# Nanobody design against a Bacillus thuringiensis DUF6973 protein

The target is a DUF6973 domain-containing protein from Bacillus thuringiensis.

Target sequence: MQKLIWPRKINFEFVTYGACSVLAKTTSEKYYSNSTLYQGNGDAFRHSFWNAALTKELGAIKGRDVGVARAKVWTDAHEQYSSGVDKEMDLYNNEVGRTIAYNNYSWSINLYSSHIRNEVANGSMVRIAEDKLVRTNGDL

Starting nanobody, numbered sequentially rather than by an antibody scheme: QVQLVESGGGLVQAGGSLRLSCAASGFIFSKYIMYWYRQAPGKEREWVAAIDTDGDYIEYADSVKGRFTISRDNAKNTVYLQMNSLKPEDTAVYYCYVYRRGEYWGQGTQVTVSA

In silico complex, binder last:
Amino acid sequence: MQKLIWPRKINFEFVTYGACSVLAKTTSEKYYSNSTLYQGNGDAFRHSFWNAALTKELGAIKGRDVGVARAKVWTDAHEQYSSGVDKEMDLYNNEVGRTIAYNNYSWSINLYSSHIRNEVANGSMVRIAEDKLVRTNGDL
Amino acid sequence: QVQLVESGGGLVQAGGSLRLSCAASGFIFSKYIMYWYRQAPGKEREWVAAIDTDGDYIEYADSVKGRFTISRDNAKNTVYLQMNSLKPEDTAVYYCYVYRRGEYWGQGTQVTVSA
């Protein structure tokens, strides 16, 4: 086969998944130090913001119920080969991000970023310290 | 323990102005983003405006941009909504909101805009 024969829905979602992943990574690097980007506050922000942005974008045509369901499918698939406390952290923060966007679907992507950074700073998400899940904090 | 108390609602003619206040207590106000929402009869509650901890980032719903101004005074633990050029479709109960390990809503203040 010389070209994709997949449904157009799958191609759109795959491109959107990738674009939101890049946005989440670059936004996390903008606001958080390198030391928090793995297992830390920046990692928690990145996963939550990724899922919020993805929920928003995948729901653009058919609404937030479709957006949240499709975001969960893609990000759960991303986590299928991770294990242990890392998977537990990622699944938790992913769910928080989807819930924020579902409940506040009319917000802009920039407002999701601001809100999620505020929640990270105030301990509403999880990170890993000494191989255990702990709440996020105000460290940047 | 968290309390949000809105005030400043009332009856006003179209084109008029109102200023809402929300007094907050039970948490460290300066650490939290504050939000205004509204709910018209028979409709879902809708977001109106947001202001970050220092007031440096502010965002409005498209329906109120250019007419409404959100502000905060961290020394007084109060968030404000200045509503100008009011329209009948702005008629709603206006709610102050904060997310702090869960959602907290004020009791709301009624704004009624007559034609």

All structures and binding effects here, however believable, are computed rather than measured.

## CDR2 and the contacts around target Leu111

The first variant, Thr53Val + Tyr57Trp, is predicted to weaken binding greatly relative to the starting design. Binder position 53 only grazes target Asn118, as threonine or valine. Binder Tyr57, also in CDR2, lies against target Asn110, Leu111 and Ser114 and hydrogen-bonds to the Leu111 backbone. Tryptophan keeps the packing but lacks the hydroxyl and loses that bond. This may explain the result, though the two swaps are not separated.

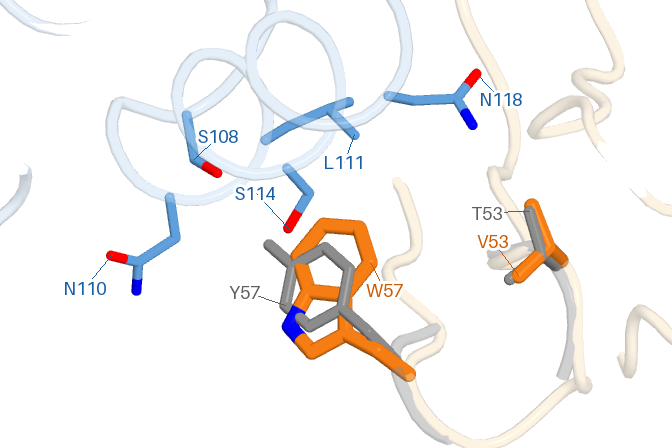
Tyr57Trp + Thr53Val near target Asn110, Leu111, Ser114 and Asn118, with old side chains gray, new ones orange and target residues blue. In every panel, a dashed line is a polar contact in that particular model; the text follows the consensus of the predictions, so the two can differ.

Tyr35Leu + Glu59Leu, also made on the starting design, gives a large predicted loss. Binder Tyr35 in CDR1 rests on target Trp107 and hydrogen-bonds to His115, while binder Glu59 in CDR2 hydrogen-bonds to target Ser108. Leucine side chains can form neither bond. The model cannot place this variant reliably, so its new contacts are unknown.

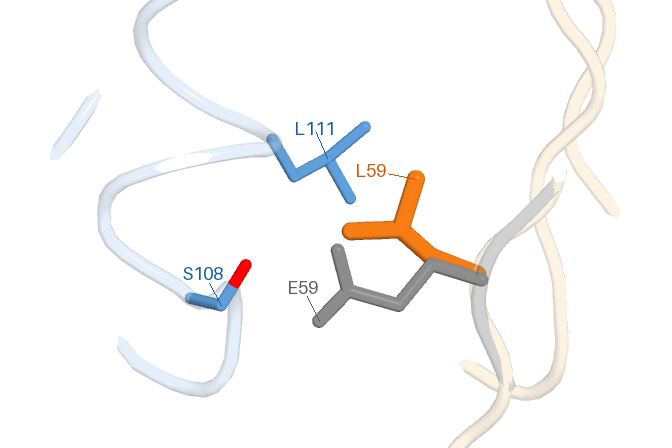
Glu59Leu beside target Ser108 and Leu111, with the variant overlaid on the earlier design's pose.

With Ala50Asp + Tyr57Val, the nanobody is much less likely to bind, by the model. Both original CDR2 residues touch target Leu111, and the variant has no dependable binding geometry. Aspartate would put a charge beside that hydrophobic side chain, and valine removes tyrosine's ring and hydroxyl. Either could be responsible.

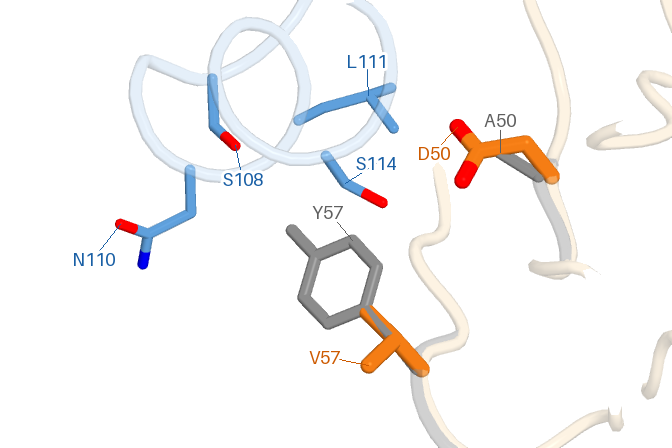
Tyr57Val + Ala50Asp superimposed on the earlier pose, near target Ser108, Asn110, Leu111 and Ser114.

Asp54Thr is predicted to improve binding. The swap removes a negative charge from CDR2, but neither residue makes lasting contact with the target, so the contacts do not explain the gain. This variant becomes the best design so far, and Thr54 is carried forward.

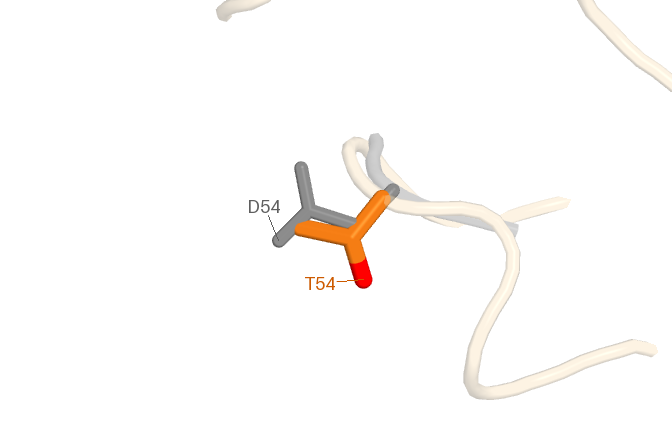
Asp54Thr, with no target residue near enough to be drawn.

## CDR3 and CDR1 near target Glu119 and Asn122

For Tyr99Ser, the predicted effect is positive. In the binder's CDR3, tyrosine leans on target His115 and Glu119, whereas serine hydrogen-bonds to Glu119. A small hydroxyl-bearing side chain may suit this polar spot better than a bulky ring. The gain comes even though binder Arg101 now sits near target Arg135, another positive charge. Ser99 joins Thr54 in the best design so far.

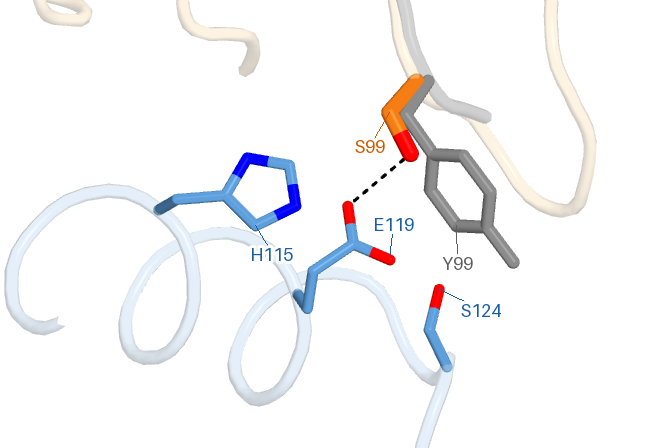
Tyr99Ser with target His115, Glu119 and Ser124.

Lys31Arg leaves predicted binding about the same. Either residue at this CDR1 position hydrogen-bonds to target Asn118 and Asn122 through its own backbone, which probably explains why exchanging one long, positive side chain for another matters little. Lys31 stays.

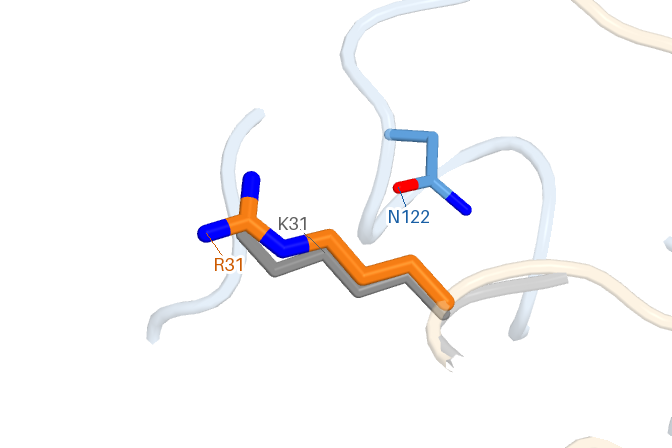
Lys31Arg next to target Asn122.

## The target helix from Asn110 to Asn122 and its flanking loops

Tyr57Phe + Arg101Val is predicted to impair binding severely. Phenylalanine still covers target Asn110, Leu111 and Ser114 but cannot bond to the Leu111 backbone. In CDR3, valine removes both the charge repulsion and the packing with target Arg135, and only brushes target Ser124.

Binder Tyr35 gains contact with target His115, and binder Glu44 forms a salt bridge with target Arg64, but these do not compensate. The missing hydroxyl is a plausible cause, although Arg101Val may contribute.

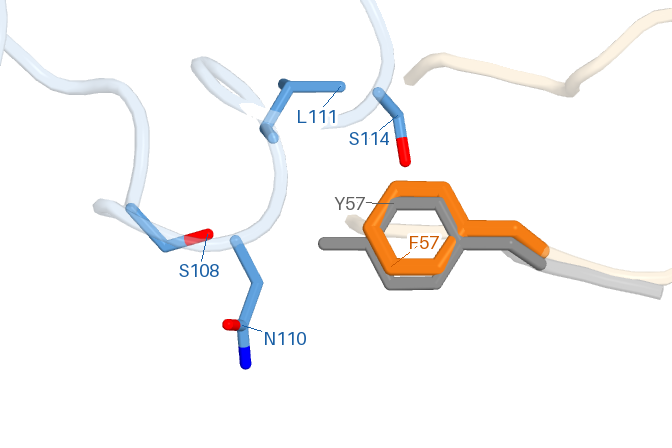
Tyr57Phe among target Ser108, Asn110, Leu111 and Ser114.

The predicted effect of Ile33Phe is roughly neutral. In CDR1, the ring keeps isoleucine's packing against target Ser114 and Asn118 and also reaches His115, but the bond from its backbone to Asn118 disappears. Binder Tyr35 gains packing with target Leu111 and His115, binder Tyr37 bonds to target Trp107, and binder Arg101 no longer sits close to target Arg135. These changes may cancel out, and the best design so far keeps Ile33.

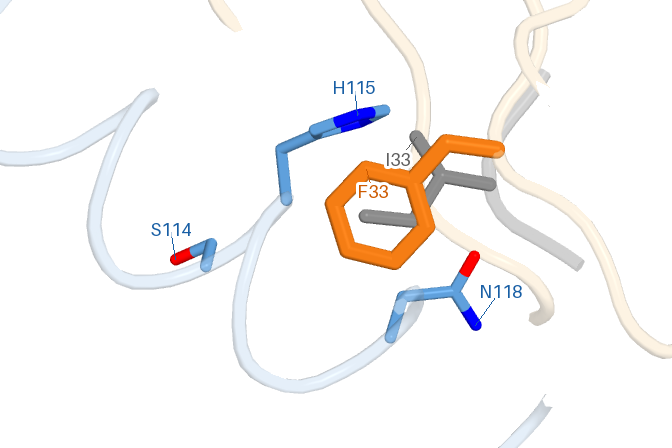
Ile33Phe facing target Ser114, His115 and Asn118.

Glu59Asn brings a large predicted loss. The binder's glutamate hydrogen-bonds to target Ser108, in the loop before the helix, and with asparagine the model finds no convincing placement. Being shorter and neutral, asparagine may not reach the serine hydroxyl or accept its bond as well as a carboxylate does.

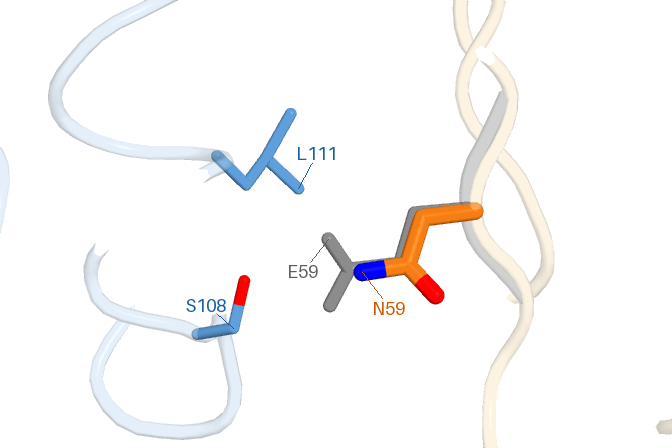
Glu59Asn near target Ser108 and Leu111, overlaid on the earlier design's pose.

Ser99Thr is predicted to weaken binding sharply. Threonine retains a hydroxyl, yet it loses serine's hydrogen bond to target Glu119 and rests against His115 instead. Its extra methyl group may turn the hydroxyl away from a useful orientation, which would make even this conservative swap costly.

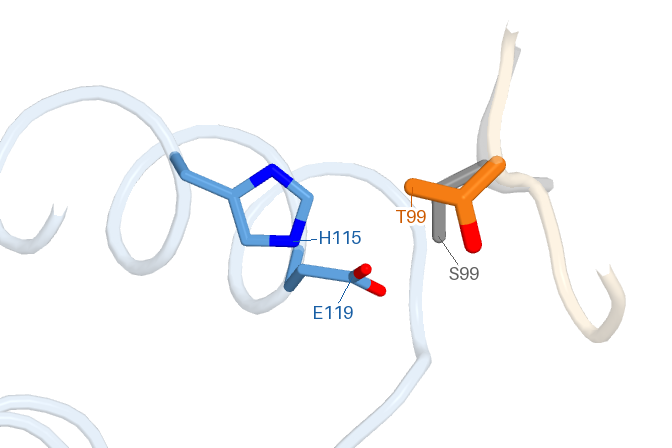
Ser99Thr beside target His115 and Glu119.

By the model, the Tyr35Gln variant is far less likely to bind than the best design so far. Tyrosine offers both a flat surface for target Trp107 and a hydrogen bond to target His115. Glutamine can form hydrogen bonds, but no trustworthy complex emerges, suggesting that a flexible polar group cannot replace the ring and its firmly positioned hydroxyl.

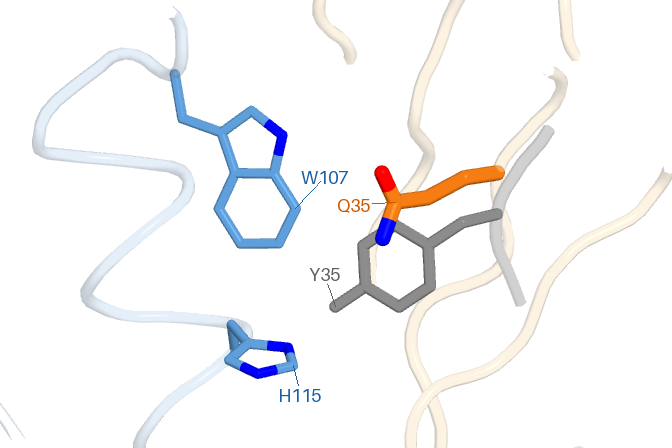
Tyr35Gln with target Trp107 and His115.

Tyr57Gln has a strongly negative predicted effect. Glutamine makes new hydrogen bonds to target Ser114 and Arg117, and binder Glu59 comes to rest on target Leu111. However, tyrosine's packing across target Asn110, Leu111 and Ser114 is gone, as is its bond to the Leu111 backbone. The new polar contacts appear to be a poor trade for that combination.

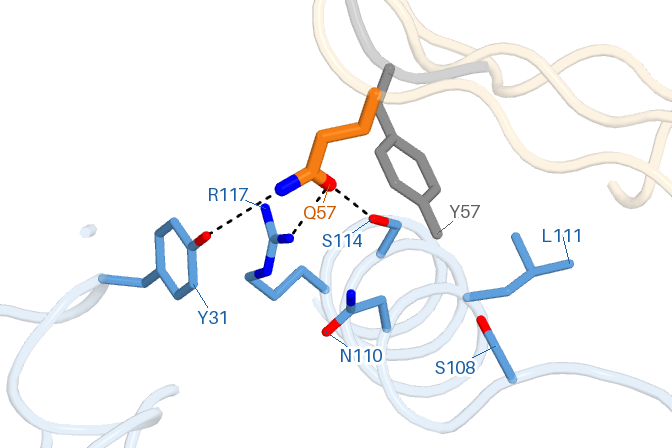
Tyr57Gln amid target residues including Asn110, Leu111, Ser114 and Arg117.

Glu59Leu alone is predicted to impair binding greatly. Leucine has no polar group to take over the bond to target Ser108, and the variant's position on the target is uncertain. Together with the asparagine result, this suggests that the site needs glutamate's reach, its charge or both.

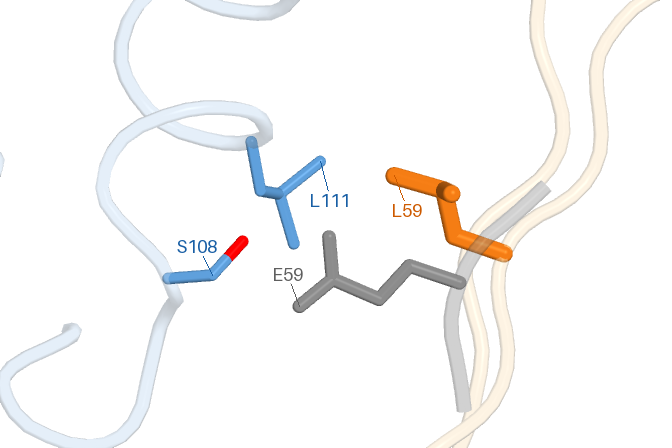
Glu59Leu alongside target Ser108 and Leu111.

Tyr35Leu alone also produces a large predicted loss. Leucine is hydrophobic but offers no aromatic face to target Trp107 and no hydroxyl to His115, and the model settles on no clear arrangement. Each half of the earlier Tyr35Leu + Glu59Leu pair is therefore costly by itself in the best design so far.

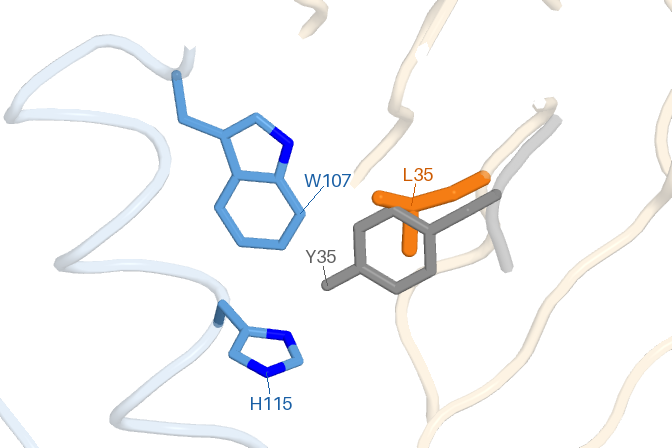
Tyr35Leu near target Trp107 and His115.

## CDR1 and CDR2 packing along the helix

Tyr32Trp + Ile33Phe is predicted to strengthen binding. Binder Tyr32 touches target Asn122, and the larger tryptophan spans both Glu119 and Asn122. Binder Phe33 again adds packing with target His115 while giving up the backbone bond to Asn118.

Elsewhere, binder Tyr35 meets target Leu111, and binder Tyr37 and Tyr97 gain hydrogen bonds to target Trp107 and Asn104, respectively. Binder Tyr57 loses contact with target Asn110, and the close approach of binder Arg101 to target Arg135 ends. Since Ile33Phe alone is neutral, the gain probably comes from Trp32 or from the two rings together. Both swaps are carried forward.

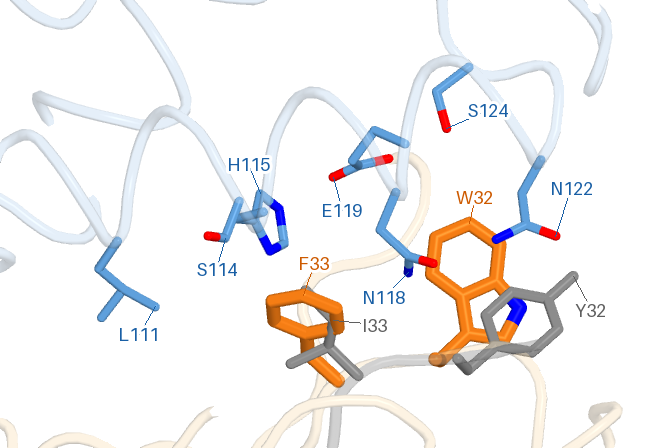
Ile33Phe + Tyr32Trp along target residues including Ser114, His115, Asn118, Glu119 and Asn122.

Adding Ala50Leu makes the design much less likely to bind, by the model. Leucine touches target Leu111 just as alanine does, but binder Tyr35 and Tyr57 both lose their packing on that residue, and Tyr57 loses its bond to the target backbone. A restored bond from the binder's Phe33 backbone to target Asn118 does not make up for this. The larger side chain seems to crowd its neighbours away from Leu111, and Ala50 stays.

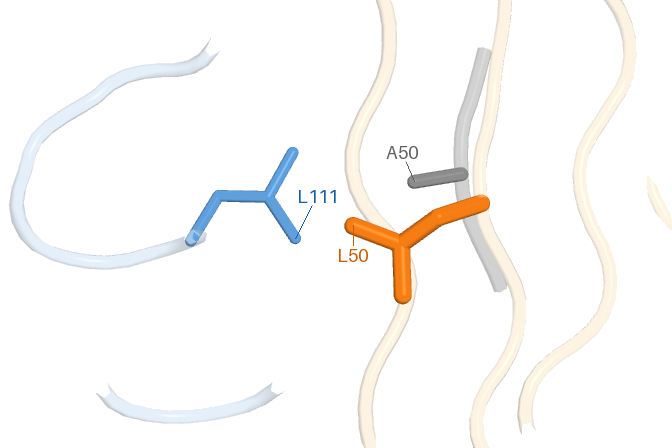
Ala50Leu against target Leu111.

## The whole interface

The best design overall carries Tyr32Trp + Ile33Phe + Asp54Thr + Tyr99Ser. It shows a large predicted gain over the starting nanobody, and its interface is modelled with confidence.

Final sequence: QVQLVESGGGLVQAGGSLRLSCAASGFIFSKWFMYWYRQAPGKEREWVAAIDTTGDYIEYADSVKGRFTISRDNAKNTVYLQMNSLKPEDTAVYYCYVSRRGEYWGQGTQVTVSA

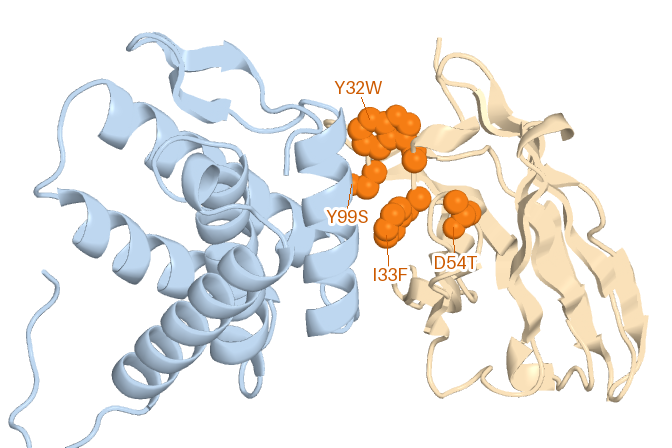
The whole final complex, with the target pale blue, the binder pale orange and side chains that differ from the start as orange spheres.

The predictions favor a binder that surrounds target Trp107, Leu111 and His115 with aromatic rings and well-placed hydrogen bonds. Tyrosines at binder positions 35 and 57 supply both, with a small alanine at 50 leaving them room and glutamate at 59 reaching target Ser108. The binder's framework residues Tyr37 and Trp47 also contact this patch, though no swap tests them.

Farther along the helix, the model prefers tryptophan and phenylalanine together at binder positions 32 and 33, and serine at 99, whose hydrogen bond goes to target His115 in the final complex. Binder Arg101 there bonds to target Glu119 and Asn122, and binder Glu103 to target Asn103. Binder position 31 works through its backbone and accepts lysine or arginine, while threonine is favored at 54 for no evident structural reason.

The predictions argue against replacing the binder's Tyr35 or Tyr57, putting a shorter, neutral residue at 59, adding bulk at 50 or branching the side chain at 99. Other aromatics at 57 and a negative charge at 50 also look unfavorable, though that evidence comes only from paired swaps.